User: An arginine at the head of a proline-rich loop marks this site on a copper(I)-binding protein. What makes a nanobody better against it?

Target: MKFRLSLPMLLMLLALPAVAHDYRQGILSIDHPWSRPTPPGTSMGVGYMAISNTGDTTVTLVGARSTRAAHVSIHESRTQDGVMRMERLSAGLEIPAGETVTLKPHGYHLMLEKLTRPLQEGESIPLTLEFEGADDIAVELKVESLDGPAMPAKDGDMQGGKEMDHSGQGMNHSGD

Starting nanobody: EVQLVESGGGLVQAGGSLRLSCVASGIQFNPLNMAWYRQPPGNERDWVATINWDGPDPADSVKGRFTVSRDNAKNTLYLQMNSLEPEDTATYYCWDILASIWGQGTLVTVSS

Modelled complex:
């Protein structure tokens, strides 16, 4: 019996320079879920990550939950009449087929409301992402330092400059 | 453009008082998203005080001496610093967690 597929499979293995994702489940991948430390007096935290959809249909992030917060909601920071405002996305956040949507400072983000205790640098915070069109995905938010992994986006950083807000499209993968 | 601008720092003798201001512009002002931090020379940035739904919440090291207040009409967060000590010498920063921005800081120097 000849292994006629052995050479193609060997080539396929050699051609699989896998893109490393922190979490994968079905058609979805989640990369770099992170948060910031919170002051003891604050009961609210943030969550950021990149969500990739390798499927052929749109998937919608409709919510999230964590044992560390009473509620987790999805928000967008938008500039209106020269003022940045935070608005809740009650209908969720669409992740179009073949696209990556990034939750980041000055853009889309999660809010962890009524924290059970402050978020401390170095903690891992359990978070379950809830989707329409895909199964739930459990991740851990890594609480980074106040100054890392990066300062806030260059555009809104110490300069208070113009934001390259990508509005969930035209993502700036360089960020810099 | 989104900015936090601190002011009110300066040189003061031990036992003195200063009031710092943080003016937010280009962002919806919400003091519950904001905090005061400080960075002593050669050291890491430390939390100083917040204002929460229960009122001002200072760090233990400044409790009884520092308090936070706000003026929503002026989009301003305040830090009232009384009974200043040389150990309070630092650059003081305003922080907004949702916008993930720092102000440029205001230097407070307390002479002995």
């Amino acid at each position: 019996m000849k292994f006629r597929l052995s050479l193609p499979m060997l080539l396929m293995l050699l051609a699989l320079p896998a893109v490393a994702h922190d979490y994968r489940q079905g058609i979805l991948s989640i990369d770099h879920p992170w948060s910031r430390p919170t002051p003891p007096g604050t009961s609210m935290g943030v969550g950021y990550m990149a969500i990739s959809n390798t499927g052929d249909t749109t998937v919608t992030l409709v919510g999230a939950r964590s044992t560390r917060a009473a509620h987790v909601s999805i928000h967008e920071s938008r500039t209106q009449d020269g003022v940045m405002r935070m608005e809740r996305l009650s209908a969720g956040l669409e992740i179009p087929a073949g696209e990556t949507v990034t939750l980041k400072p000055h853009g889309y983000h999660l809010m962890l409301e009524k924290l059970t205790r402050p978020l401390q640098e170095g903690e891992s915070i359990p978070l379950t992402l809830e989707f329409e069109g895909a199964d739930d995905i459990a991740v851990e938010l890594k609480v980074e330092s106040l100054d890392g992994p990066a300062m806030p986006a260059k555009d809104g950083d110490m300069q208070g400059g113009k934001e390259m807000d990508h509005s969930g499209q035209g993502m700036n993968h360089s960020g810099d | 453009e989104v900015q936090l601008v601190e002011s009110g720092g300066g040189l003061v003798q031990a036992g003195g008082s200063l009031r710092l201001s943080c003016v937010a512009s280009g962002i919806q002002f919400n003091p519950l998203n904001m905090a005061w931090y400080r960075q002593p020379p050669g050291n890491e940035r430390d939390w100083v005080a917040t204002i929460n739904w229960d009122g001002p919440d200072p760090a233990d090291s400044v409790k009884g001496r520092f308090t936070v207040s706000r003026d929503n009409a002026k989009n301003t967060l305040y830090l009232q610093m009384n009974s200043l000590e040389p150990e309070d010498t630092a650059t003081y920063y305003c922080w907004d967690i949702l916008a993930s921005i720092w102000g440029q800081g205001t230097l407070v120097t307390v002479s002995s």

Advisor: Every structure and outcome here is a computer prediction of binding, not a measurement. Numbering runs sequentially along each chain, and each trial is compared with the working design, the best so far.

User: What do the nanobody swaps I27K in CDR1 and L98I in CDR3 do?

Advisor: Predicted affinity stays about level. Lysine lies against target M84 as isoleucine does, plausibly using its hydrocarbon stem. Binder I98 keeps leucine's contacts with target M86 and M111 and adds H109, while binder W102 loses target L146. Neither swap is kept.

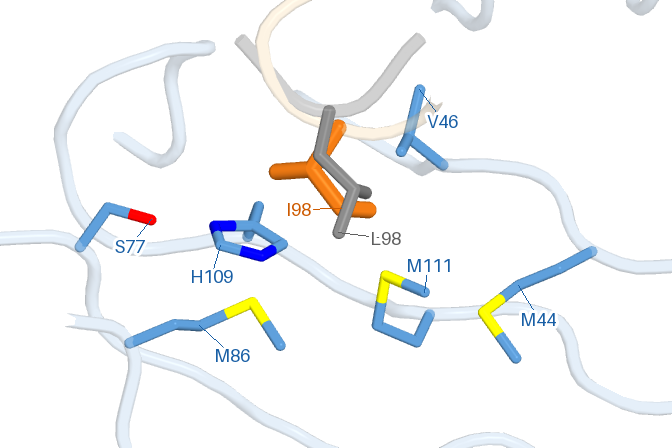
L98I, with the old side chain gray, the new one orange and target residues, including M86, H109 and M111, blue. Throughout, dashed lines are the polar contacts of just the one model drawn; the description keeps to bonds found in a majority of the models.

User: How about G26N in CDR1, T50D in CDR2 and W95I in CDR3?

Advisor: Together they are expected to hurt. Beforehand, binder G26 hydrogen-bonds backbone to backbone with target M84, binder T50 rests on target P39, and binder W95 covers target R36 and L146. The variant cannot be placed reliably and is dropped. Losing the broad tryptophan ring may matter, but no swap is isolated.

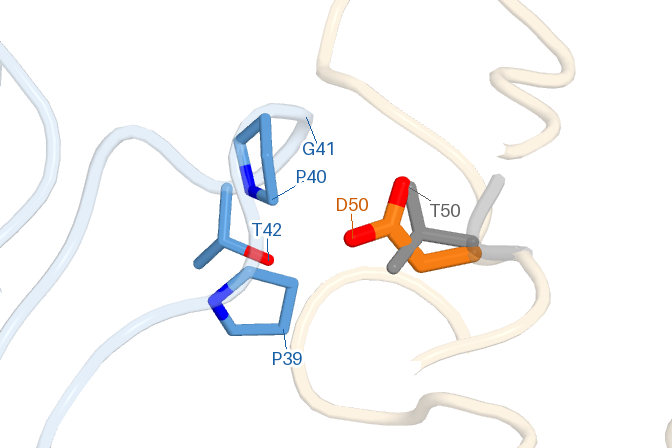
T50D near target P39 and P40, with the variant laid onto the earlier pose.

User: And I101G in CDR3?

Advisor: It scores alongside the working design, which stays. Neither residue holds a steady target contact, which may explain the tolerance. Nearby, binder A99 trades a backbone hydrogen bond with target H106 for one with R36.

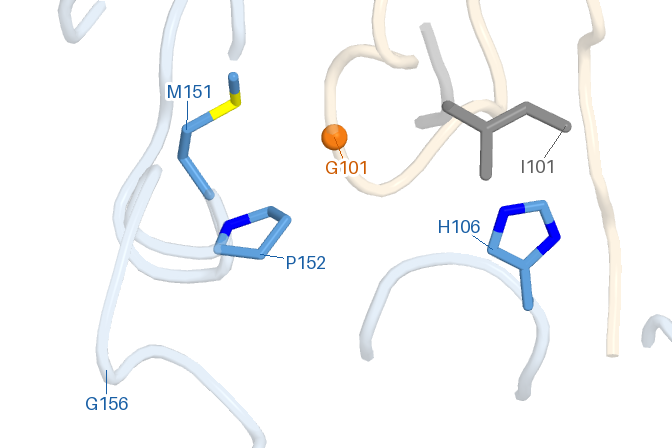
I101G with target H106, M151 and P152.

User: What about N33D in CDR1 with L98R?

Advisor: Predicted affinity decreases, and the pair is discarded. Binder N33 only grazes target M44, whereas binder L98 sits against target M86 and M111. A charge probably suits those greasy methionines poorly, but the variant has no dependable pose, and either swap could be responsible.

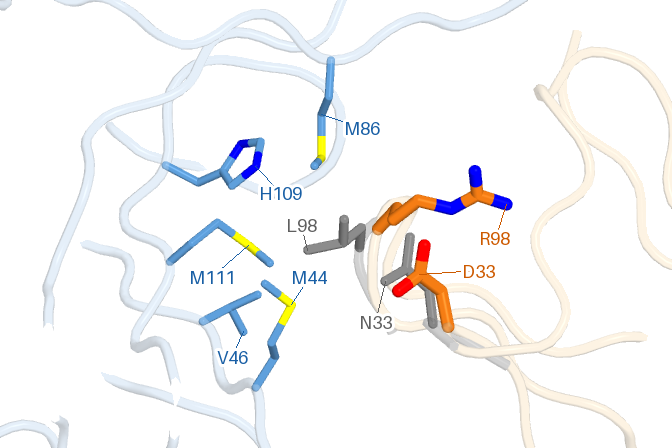
L98R and N33D with target M44, M86 and M111.

User: What happens with A99G in CDR3?

Advisor: Expected affinity hardly moves, so alanine stays. The hydrogen bond to target H106 comes from the binder's backbone, and glycine makes it too.

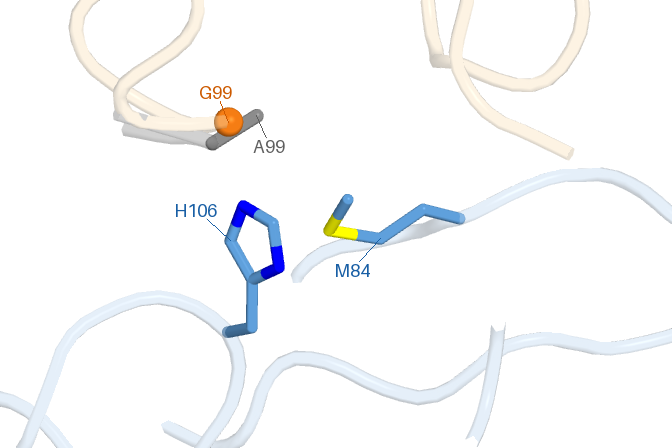
A99G beside target M84 and H106.

User: And A35K in the framework with D57I in CDR2?

Advisor: This pair scores below the working design and is left behind. Binder A35 originally touches target P39, and binder D57 hydrogen-bonds to the backbone of target G41. Lysine might crowd the proline loop, though with two swaps and no trustworthy pose that is a guess.

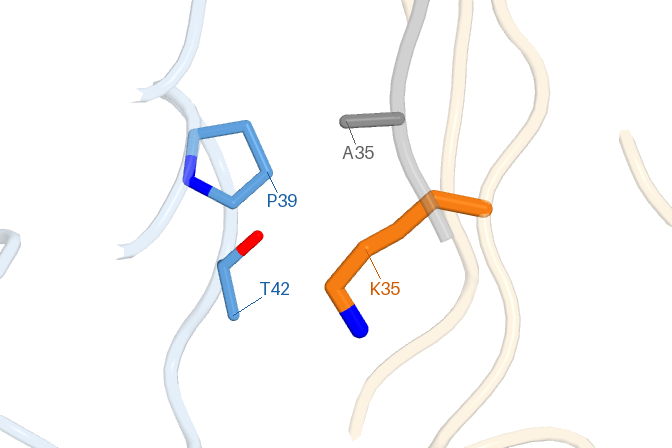
A35K near target P39 and T42.

User: What does S100D in CDR3 do?

Advisor: Predicted affinity increases greatly. Serine hydrogen-bonds to target Y48 and touches P105. Aspartate keeps the P105 contact and settles against target R36, forming a salt bridge. As the pose adjusts, binder I97 reaches target P39 and binder I101 reaches target H106. Pairing opposite charges likely drives the gain, and D100 enters the working design.

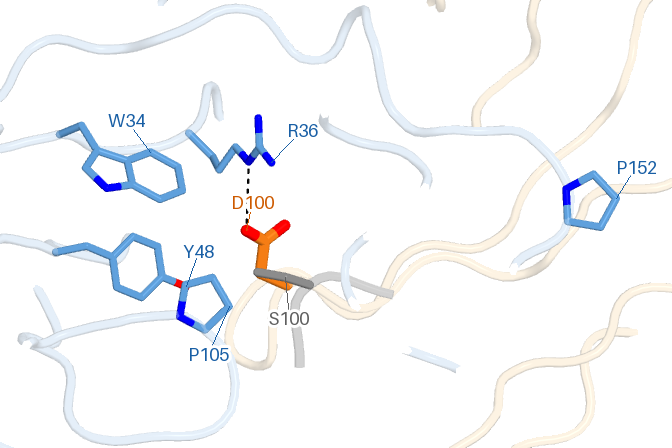
S100D with target R36, Y48 and P105.

User: How does D100F fare at the same position?

Advisor: It is expected to reduce affinity sharply. Phenylalanine still leans on target R36, but the salt bridge and the contact with target P105 vanish, and the nanobody sits differently. This suggests the position needs charge more than bulk. Aspartate stays.

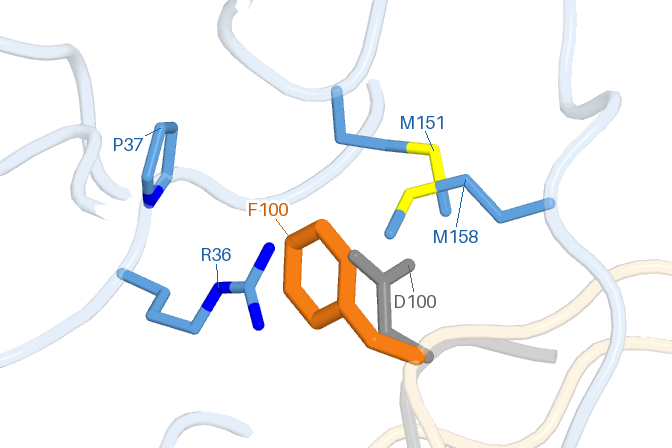
D100F near target R36 and P37, with the old binder laid onto the new pose.

User: What about G26M?

Advisor: Predicted binding is essentially unchanged. Methionine adds contact with target G82 and preserves the backbone bond to target M84, which apparently does not require glycine. The swap is not kept.

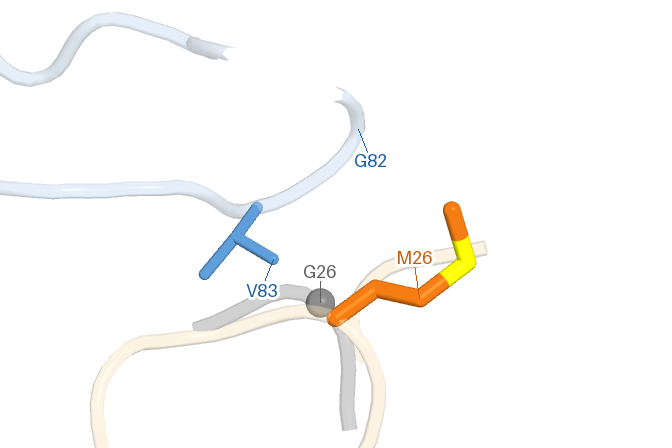
G26M near target G82 and V83, with the old binder laid onto the new pose.

User: And G26E with T50R?

Advisor: They score about even with the working design, which stands. Glutamate also retains the backbone bond to target M84. Binder T50 only skims the proline loop at this stage, while arginine lies against target P39. Elsewhere binder D100 gains hydrogen bonds and binder V2 loses target M84, so gains and losses may cancel.

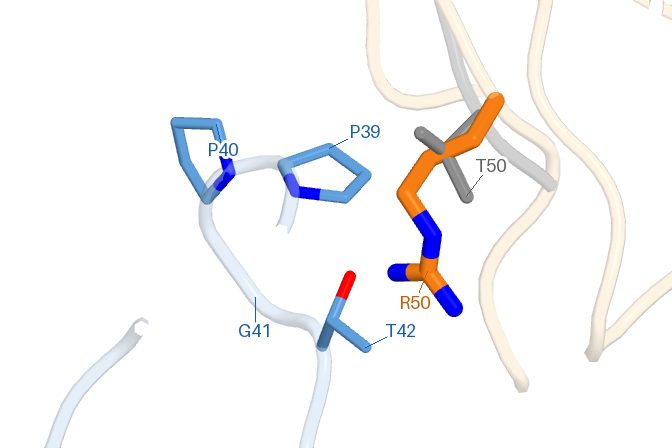
T50R beside target P39, P40 and T42.

User: What comes of D57T with A99N?

Advisor: The pair is expected to enhance affinity. Binder position 57 merely brushes target P40 and G41 either way. At binder position 99, alanine's now faint contacts give way to asparagine resting on target M84 and M86, with a backbone hydrogen bond to target H106. The visible change is mostly there, but the trial cannot separate the swaps. Both carry forward.

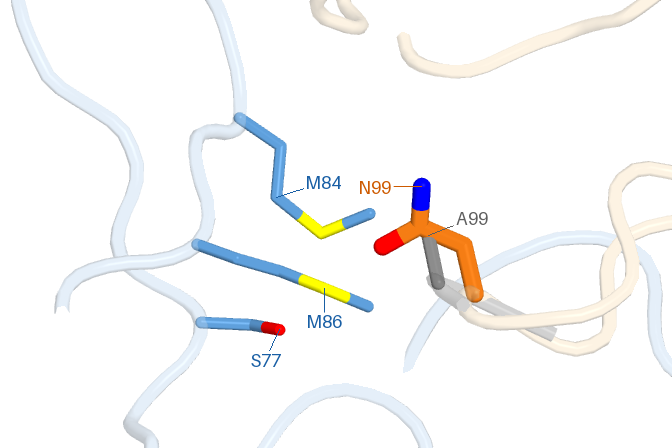
A99N with target S77, M84 and M86.

User: How about L32S in CDR1 with N52L in CDR2?

Advisor: Predicted affinity decreases, so neither is adopted. Binder position 32 has no stable contact before or after, and position 52 touches target G41 in both forms. However, the pose shifts: binder I27 and Q28 lose their hold on target M84, binder T50 loses a hydrogen bond to target P40, and binder E44 approaches the like-charged target E121. These indirect changes may explain the decline.

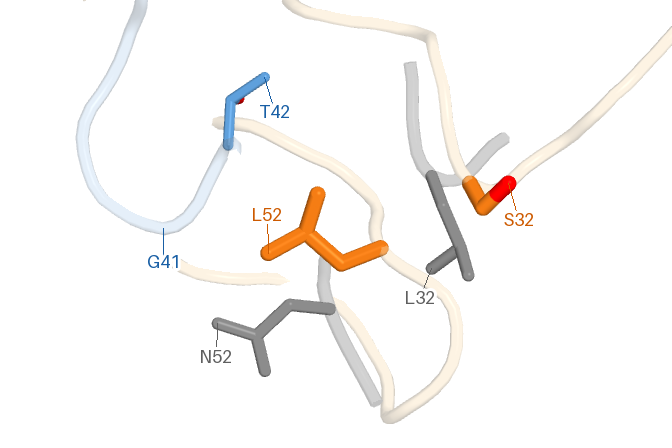
N52L and L32S with target G41 and T42.

User: What does I97H in CDR3 do?

Advisor: It is expected to help, and joins the working design. Histidine contacts target P39 and T42 just as isoleucine does, so its own contacts don't explain the gain. Binder A35 and W95 now meet target P39, suggesting a snugger fit around that proline.

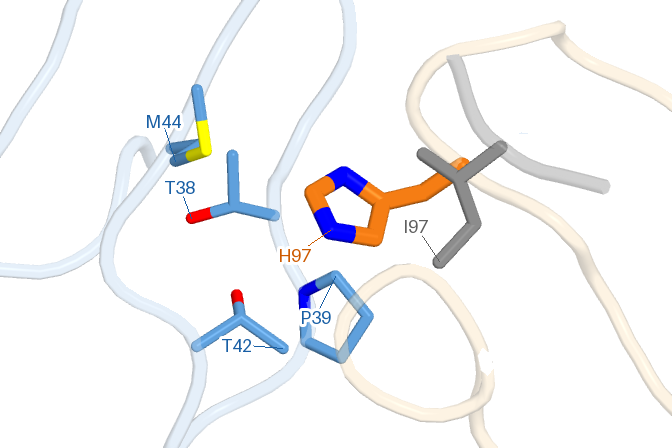
I97H among target T38, P39, T42 and M44.

User: And I27F and N33P, with D54T in CDR2?

Advisor: The trio scores above the working design and is carried forward. Phenylalanine takes over the contact with target M84, and aromatic rings generally pair well with methionine. Binder P33 lightly touches target T42, where asparagine has no steady contact, and binder position 54 remains unengaged. Binder H97 also gains target T38 and a hydrogen bond to the backbone of target M44. No single swap can take the credit.

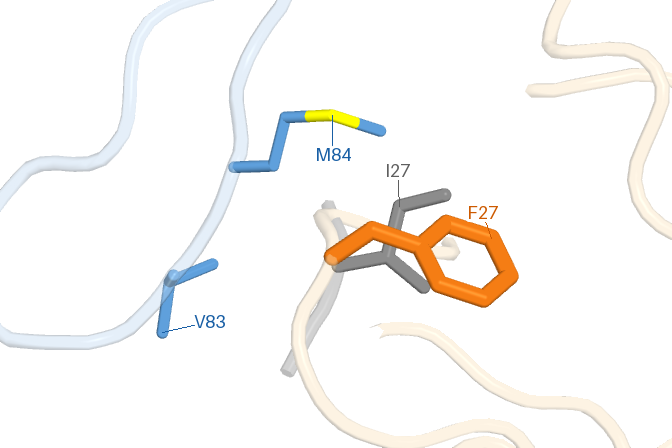
I27F beside target V83 and M84.

User: What about H97Y with L98V?

Advisor: These swaps are expected to reduce affinity and are not kept. Tyrosine spreads along target R36 through P39 and onto G45 and V46, hydrogen-bonding to the backbone of R36 instead of M44. Valine keeps target M44 and M111, exchanging G45 for V46 and M86. Meanwhile binder W95, D100 and I101 lose their packing with target R36, P105 and H106, respectively. The new contacts may come at the neighbours' expense.

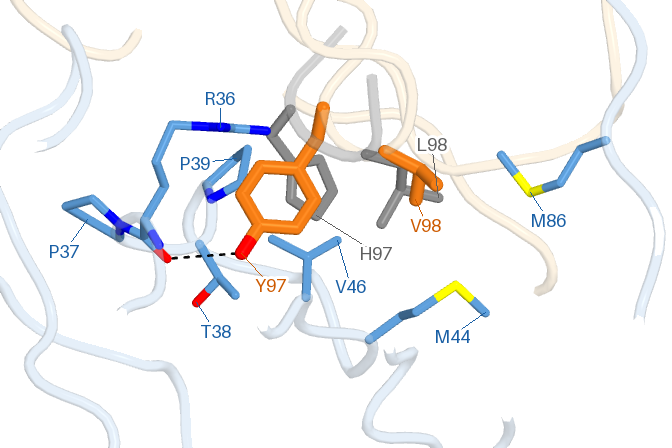
H97Y and L98V with target R36, P39, M44 and M86.

User: Which design is best overall?

Advisor: The one carrying I27F, N33P, D54T, D57T, I97H, A99N and S100D, whose predicted affinity is far above the start's and whose interface is confidently modelled.

Final nanobody: EVQLVESGGGLVQAGGSLRLSCVASGFQFNPLPMAWYRQPPGNERDWVATINWTGPTPADSVKGRFTVSRDNAKNTLYLQMNSLEPEDTATYYCWDHLNDIWGQGTLVTVSS

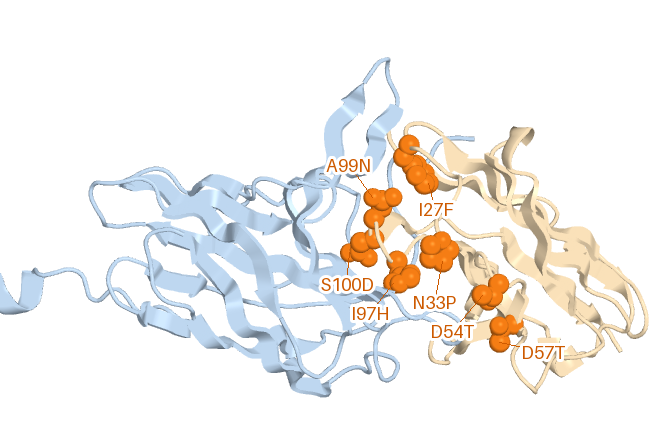
The whole final complex, with the target pale blue, the binder pale orange and side chains that differ from the start as orange spheres.

User: So what does this target want from a binder?

Advisor: The predictions most clearly favor aspartate at binder position 100, opposite target R36. Around target P39 and P40, they favor histidine at binder position 97, within a cradle formed by binder A35, Y37, W47 and W95. Binder Y37, W95 and W102 cover target L146, beside a salt bridge from binder R45 to target D147.

The target's methionines carry much of the rest. Binder positions 26 and 28 pair with the backbone of target M84, and position 26 accepts varied side chains. The favored design sets binder F27, L98 and N99 against the methionines, though none is assessed in isolation.

The predictions argue strongly against replacing binder D100 with phenylalanine. More tentatively, since the swaps come in groups, they disfavor positive charge at binder position 35 or 98, a smaller residue at 95, a larger ring at 97, and changes that pull CDR1 away from target M84.